Nanobody substitutions against an HPt domain-containing protein

The target was an HPt domain-containing protein from Janthinobacterium sp. AD80.

Target sequence: MFGEDRLVQGEILALFVAETRDRLAGIAHALRYARMASARVLEQEIFDTSTALGLVQLRQLSGAAVHASFNNDIEAQRRLHADLLMALEVLSSAVTQLQQPQLYEDRRRDTESQR

Starting nanobody, numbered sequentially along the chain: QVQLQESGGGLVQAGGSLTLSCAVSGLTFDDYTMGWFRQAPGKEREFVAAILGDSDYTYYTDSVKGRFTISRDNAKNTVFLQMNSLKPEDTAVYYCAALDLYYVGPLDTADYYDYWGQGTQVTVSS

Folding the sequences together gives this model.
């Protein structure tokens, strides 16, 4: 969670999701055509931006993908790309929930929170 | 003071098994990739295996794939190397090493590792 400013946090994360989806499509293209340097650049960008935003799972997966690229570990590259797609969809769903305003009453369950 | 301390080395017959451990203190263990390197007499230190701090990604040099398994226990700040089907050419001093989680690049290059243990001798007799 990024502190108290949910609307700004939601907008930043929505932008990240959109940009990362584009990067993952670019990675898929690069791997299909054996453009390893292009894949690595995009994987690095996901690593840098997920690190800056504190998105631990995406940082871990993209970091592993960069390592696999340097190690010429093609099987790991393909698996990690699939894992990144899955992790991004989980984040995308969470971001959609963050962009919906919460009503004041939703934070309280009735009757018991007197003390 | 960062300290890496290997243990579990010894003499073992060819075909045997051995588990190395490396206890780590003085750093936030989860923030480090852990690696094992080895150095045979008269040879340069060579990469054996690495495991990333917060992911399941492991990487092995070709000569140990299928025989060695790297693992870590973050609650105990310990990295392990399970060595099976040992061969005389596995004889070496084995070193654990720690690499910053924010480094992204080759895992097999000793110069990038920030901290090193003192080594433990593994001797495999024929």

All structures and binding changes here were predicted by computation rather than observed in experiments.

Round 1. V104L replaced a CDR3 valine that rested against the target's F47 and V66. Computed binding went up, and the variant became the baseline. Leucine kept those contacts and also reached target G63 and H67, while binder Y102 gained contact with F47 and a hydrogen bond to target R59. The longer side chain probably filled this largely nonpolar patch more completely.

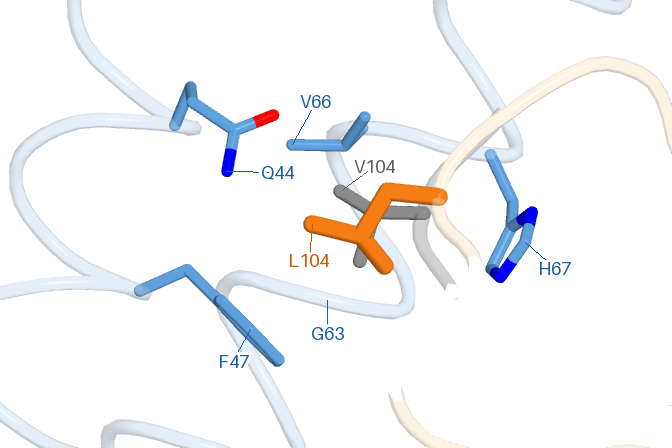
V104L near target Q44, F47, G63, V66 and H67, with the old side chain gray, the new one orange and the target's residues blue. Here and below, any dashes link polar atoms that lie close in one sampled model; the text goes by what most predictions agree on, which may be fewer bonds.

Round 2. L107A shortened a CDR3 leucine that lay against target H67. Predicted affinity decreased sharply, so L107 stayed. The variant had no reliably modelled binding position, leaving its contacts unknown. A methyl group was presumably too small to replace leucine's cover of the histidine ring.

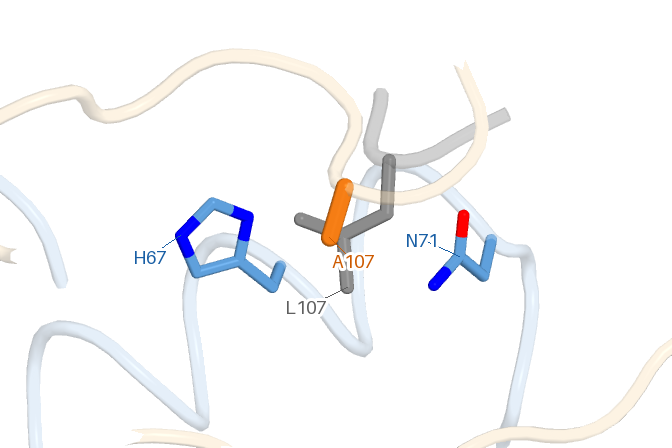
L107A with target H67 and N71.

Round 3. Y59Q changed a CDR2 tyrosine in contact with target N71. The variant was predicted to bind more tightly and became the baseline. Glutamine still touched N71 and added a hydrogen bond to it, a natural pairing of two amides. That bond apparently outweighed losses elsewhere: binder Y57 gave up its hydrogen bond to target D73, and L104 its contacts with G63 and H67.

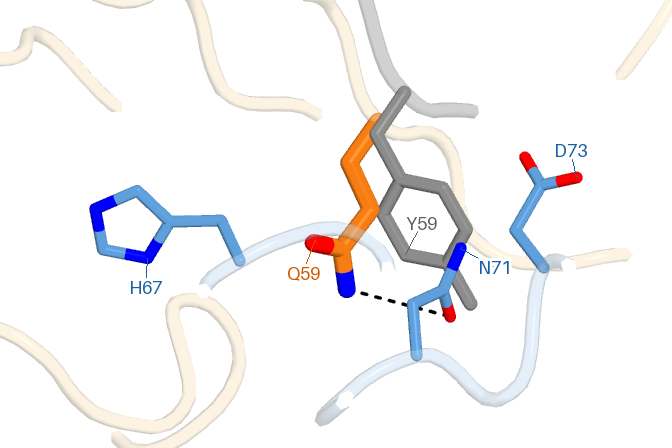
Y59Q with target H67, N71 and D73.

Round 4. P106K put lysine in place of the CDR3 proline that sat against target F70. This was a much poorer predicted binder, and proline was retained. Lysine still touched F70, and binder L104 regained H67, so the contacts did not explain the drop. Proline may have held the loop in shape while offering the phenyl ring a better partner than a flexible, charged chain.

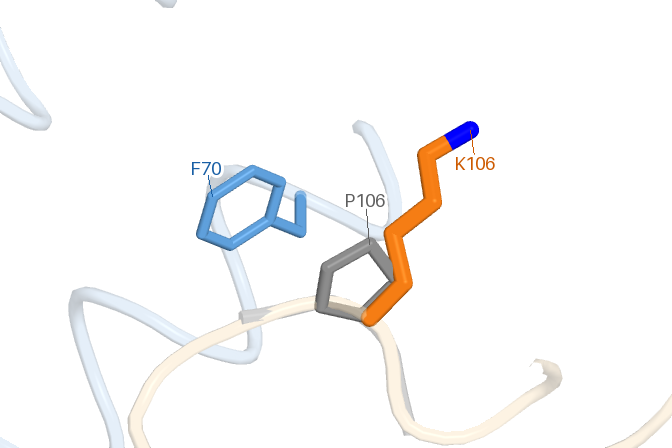
P106K beside target F70.

Round 5. Y57H exchanged the CDR2 tyrosine that lay across target A64, H67 and A68. Computed binding went down, and the baseline stood. Histidine kept only the contact with A64, suggesting that its smaller, more polar ring covered too little of this helix face.

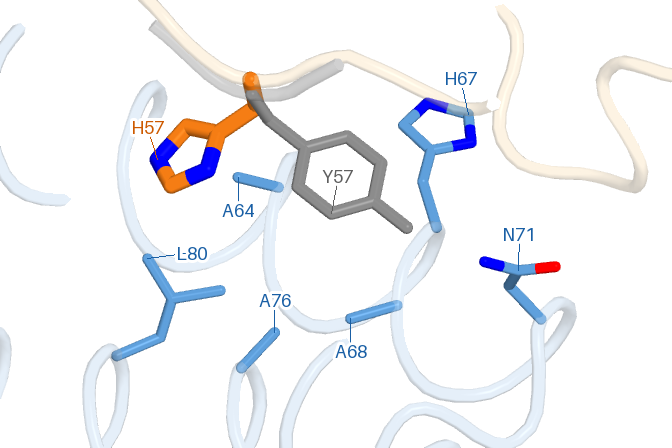
Y57H with target A64, H67, A68, N71, A76 and L80.

Round 6. L101M altered a CDR3 leucine that only grazed target R59. Predicted affinity was essentially unchanged, and the substitution was not kept. Methionine was just as peripheral, which probably explained the tolerance. The salt bridge from binder D54 to R59 disappeared without evident cost.

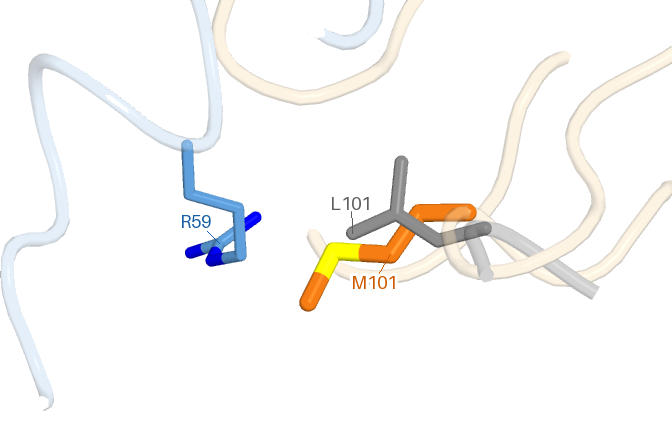
L101M near target R59.

Round 7. D54P replaced that CDR2 aspartate, which paired with target R59 and touched Q60. The variant was expected to be a far weaker binder and was dropped. Proline still met Q60 but could not form the salt bridge. Since round 6 had lost the same bridge harmlessly, a likelier cause was that proline's restricted backbone and missing amide hydrogen did not suit the loop.

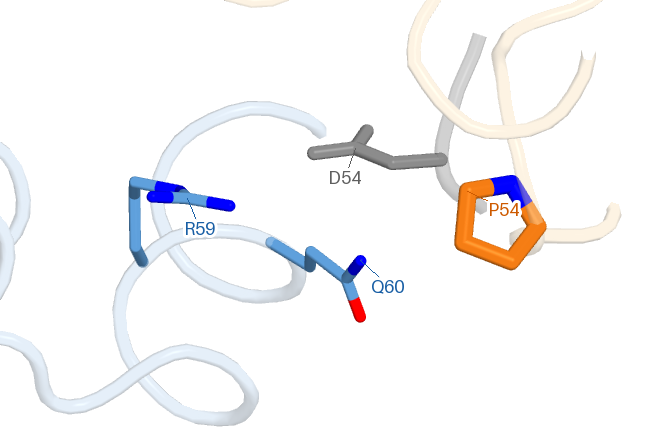
D54P with target R59 and Q60.

Round 8. Q59L swapped the binder glutamine that hydrogen-bonded to target N71 for a nonpolar residue of similar size. Predicted affinity decreased, so glutamine remained. Leucine touched N71 without bonding to it, although binder Y57 recovered its bond to D73 and L104 its contact with H67. Glutamine had now outperformed both tyrosine and leucine, which pointed to the amide pairing as its advantage.

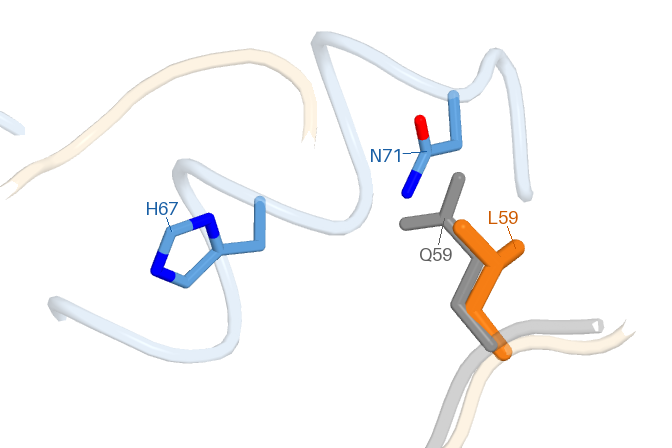
Q59L with target H67 and N71.

Round 9. Y57F removed the hydroxyl from the binder tyrosine covering target A64, H67 and A68. This variant was predicted to bind more weakly and was set aside. Phenylalanine kept the same contacts, so they did not account for the change. The hydroxyl may have mattered through its nearness to target N71 and D73, both hydrogen-bond partners in the starting design, though neither bond was evident in this baseline.

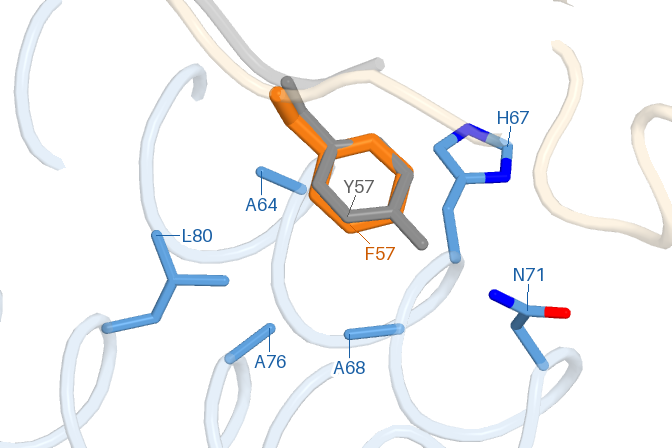
Y57F with target A64, H67, A68, N71, A76 and L80.

Round 10. Y103H changed a CDR3 residue whose backbone hydrogen-bonded to target H67. Computed binding held about level, and the baseline kept tyrosine. Histidine made only glancing contact with H67, while binder L104 regained G63 and H67. Either these shifts offset each other or the tyrosine ring had contributed little.

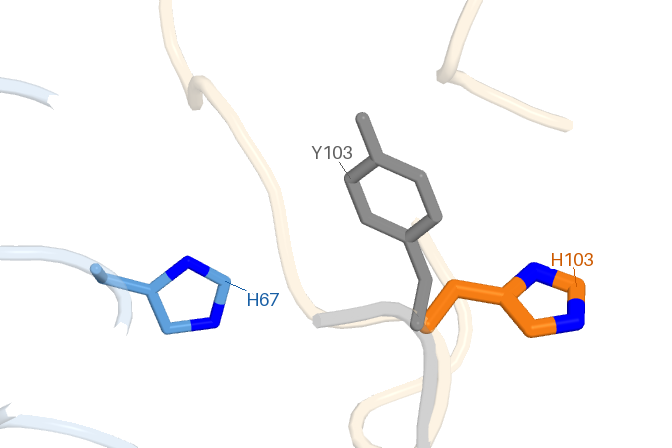
Y103H near target H67.

Round 11. D54G removed the binder side chain that bridged to target R59 and lay against Q60. The variant was expected to bind about as well as the baseline and was not adopted. Glycine merely brushed Q60, and binder Y103 gained contact with H67. The salt bridge again looked dispensable, supporting a backbone explanation for the result with proline.

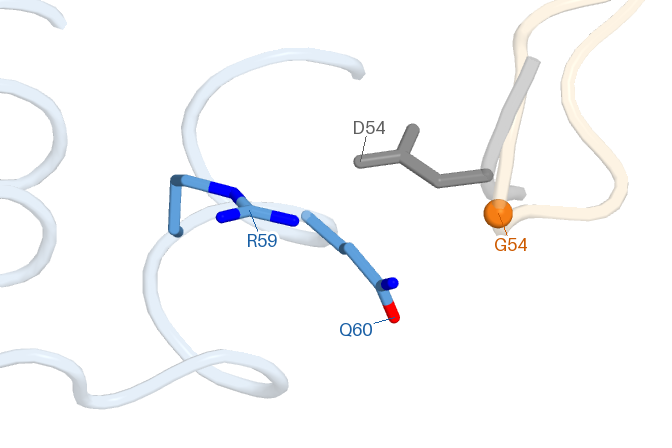
D54G with target R59 and Q60.

Round 12. L104I substituted an isomer for the CDR3 leucine resting on target F47 and V66. Computed binding went down steeply, and leucine stayed. Isoleucine touched F47, G63, V66 and H67, binder Y103 gained contact with H67, and D54 lost its salt bridge, none of which explained so large a fall. Isoleucine, like the original valine, branches next to the backbone, which may have fitted this loop or surface poorly.

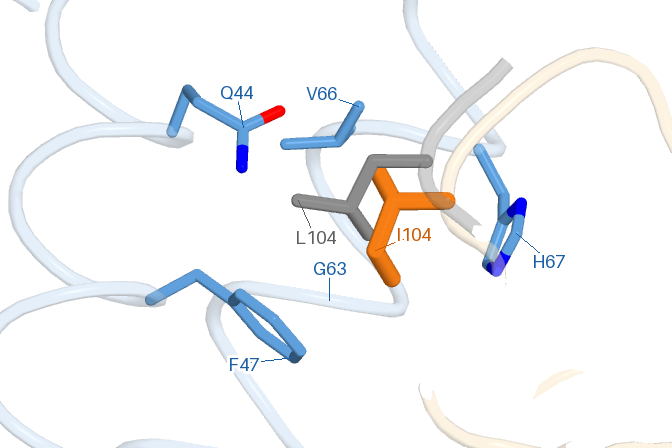
L104I with target Q44, F47, G63, V66 and H67.

Round 13. L99A trimmed a leucine near the start of CDR3 that had no consistent contact with the target. The result was a better predicted binder and became the baseline. Alanine made no steady contact either, but binder L104 regained target G63 and H67 while Y57 lost H67. The effect was probably indirect, with the smaller residue perhaps letting CDR3 settle differently.

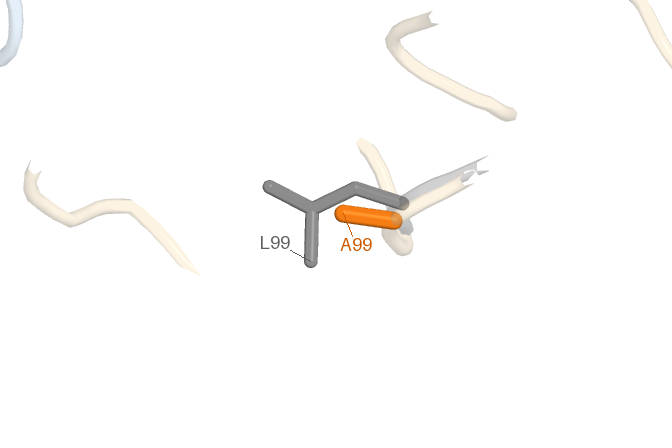
L99A, with no target residue close enough to be drawn.

Round 14. Y102R replaced the CDR3 tyrosine that lay against target T51 and R59. Predicted affinity decreased, and the substitution was discarded. Arginine lost both contacts and only skimmed F47. The aromatic ring had likely provided a useful flat surface, whereas a positive charge may have been repelled by R59.

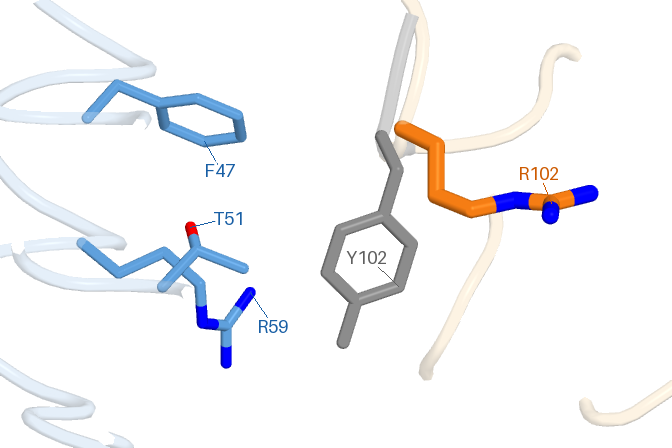
Y102R with target F47, T51 and R59.

Round 15. L52F enlarged the CDR2 leucine that touched target A64 and H67. The variant was predicted to bind much more tightly and became the baseline. Phenylalanine kept those contacts and extended to Q60 and G63, probably because the small G63 and A64 left room for a ring to lie against the helix. Binder D54 lost its interactions with R59 and Q60, while D56 formed a hydrogen bond to Q60. Binder Y57 regained H67 and hydrogen-bonded to N71.

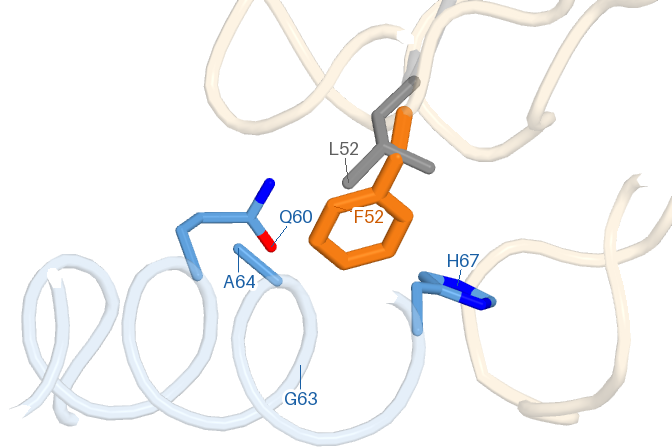
L52F with target Q60, G63, A64 and H67.

Round 16. L104I was applied to the updated baseline, in which binder L104 touched target F47, G63, V66 and H67. The variant was expected to be a much weaker binder, and leucine was kept. Isoleucine reached the same residues, but the hydrogen bonds from binder D56 to Q60 and from Y57 to D73 disappeared. A large loss on both backgrounds suggested that side-chain shape mattered here beyond hydrophobicity.

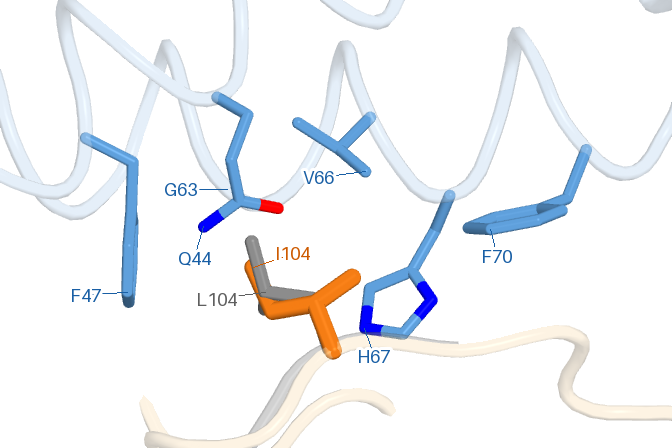
L104I with target Q44, F47, G63, V66, H67 and F70.

The best design overall was the baseline from round 15, carrying L52F + Y59Q + L99A + V104L. Its predicted affinity was far higher than that of the starting nanobody, and its interface was modelled with confidence.

Final sequence: QVQLQESGGGLVQAGGSLTLSCAVSGLTFDDYTMGWFRQAPGKEREFVAAIFGDSDYTQYTDSVKGRFTISRDNAKNTVFLQMNSLKPEDTAVYYCAAADLYYLGPLDTADYYDYWGQGTQVTVSS

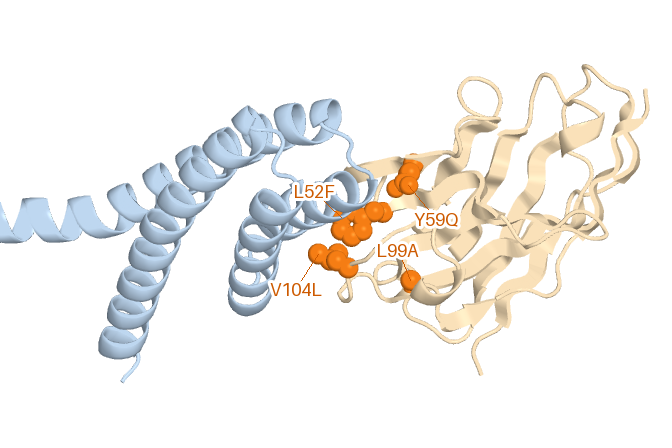
The whole final complex, with the target pale blue, the binder pale orange and the side chains that differ from the start shown as orange spheres.

The predictions favored a nonpolar and aromatic core on the target's helical surface around F47, G63, A64, V66 and H67. On the binder, this meant phenylalanine at 52, tyrosine at 57 and leucine at 104 and 107, all touching H67, which also hydrogen-bonded to the backbone of G105. Proline at 106 covered target F70, and tyrosine at 102 met target T51 and R59.

At the polar edges, the predictions favored glutamine at binder position 59 to pair with target N71. The final model also had Y57 bonding to N71 and D73, and D56 to Q60. Behind the interface, alanine was preferred to leucine at 99. Binder positions 54, 101 and 103 each tolerated a substitution, and the salt bridge to target R59 appeared unnecessary.

The changes to avoid in the binder, as predicted, were above all isoleucine at 104, alanine at 107, lysine at 106 and proline at 54, followed by arginine at 102, leucine at 59, and histidine or phenylalanine at 57.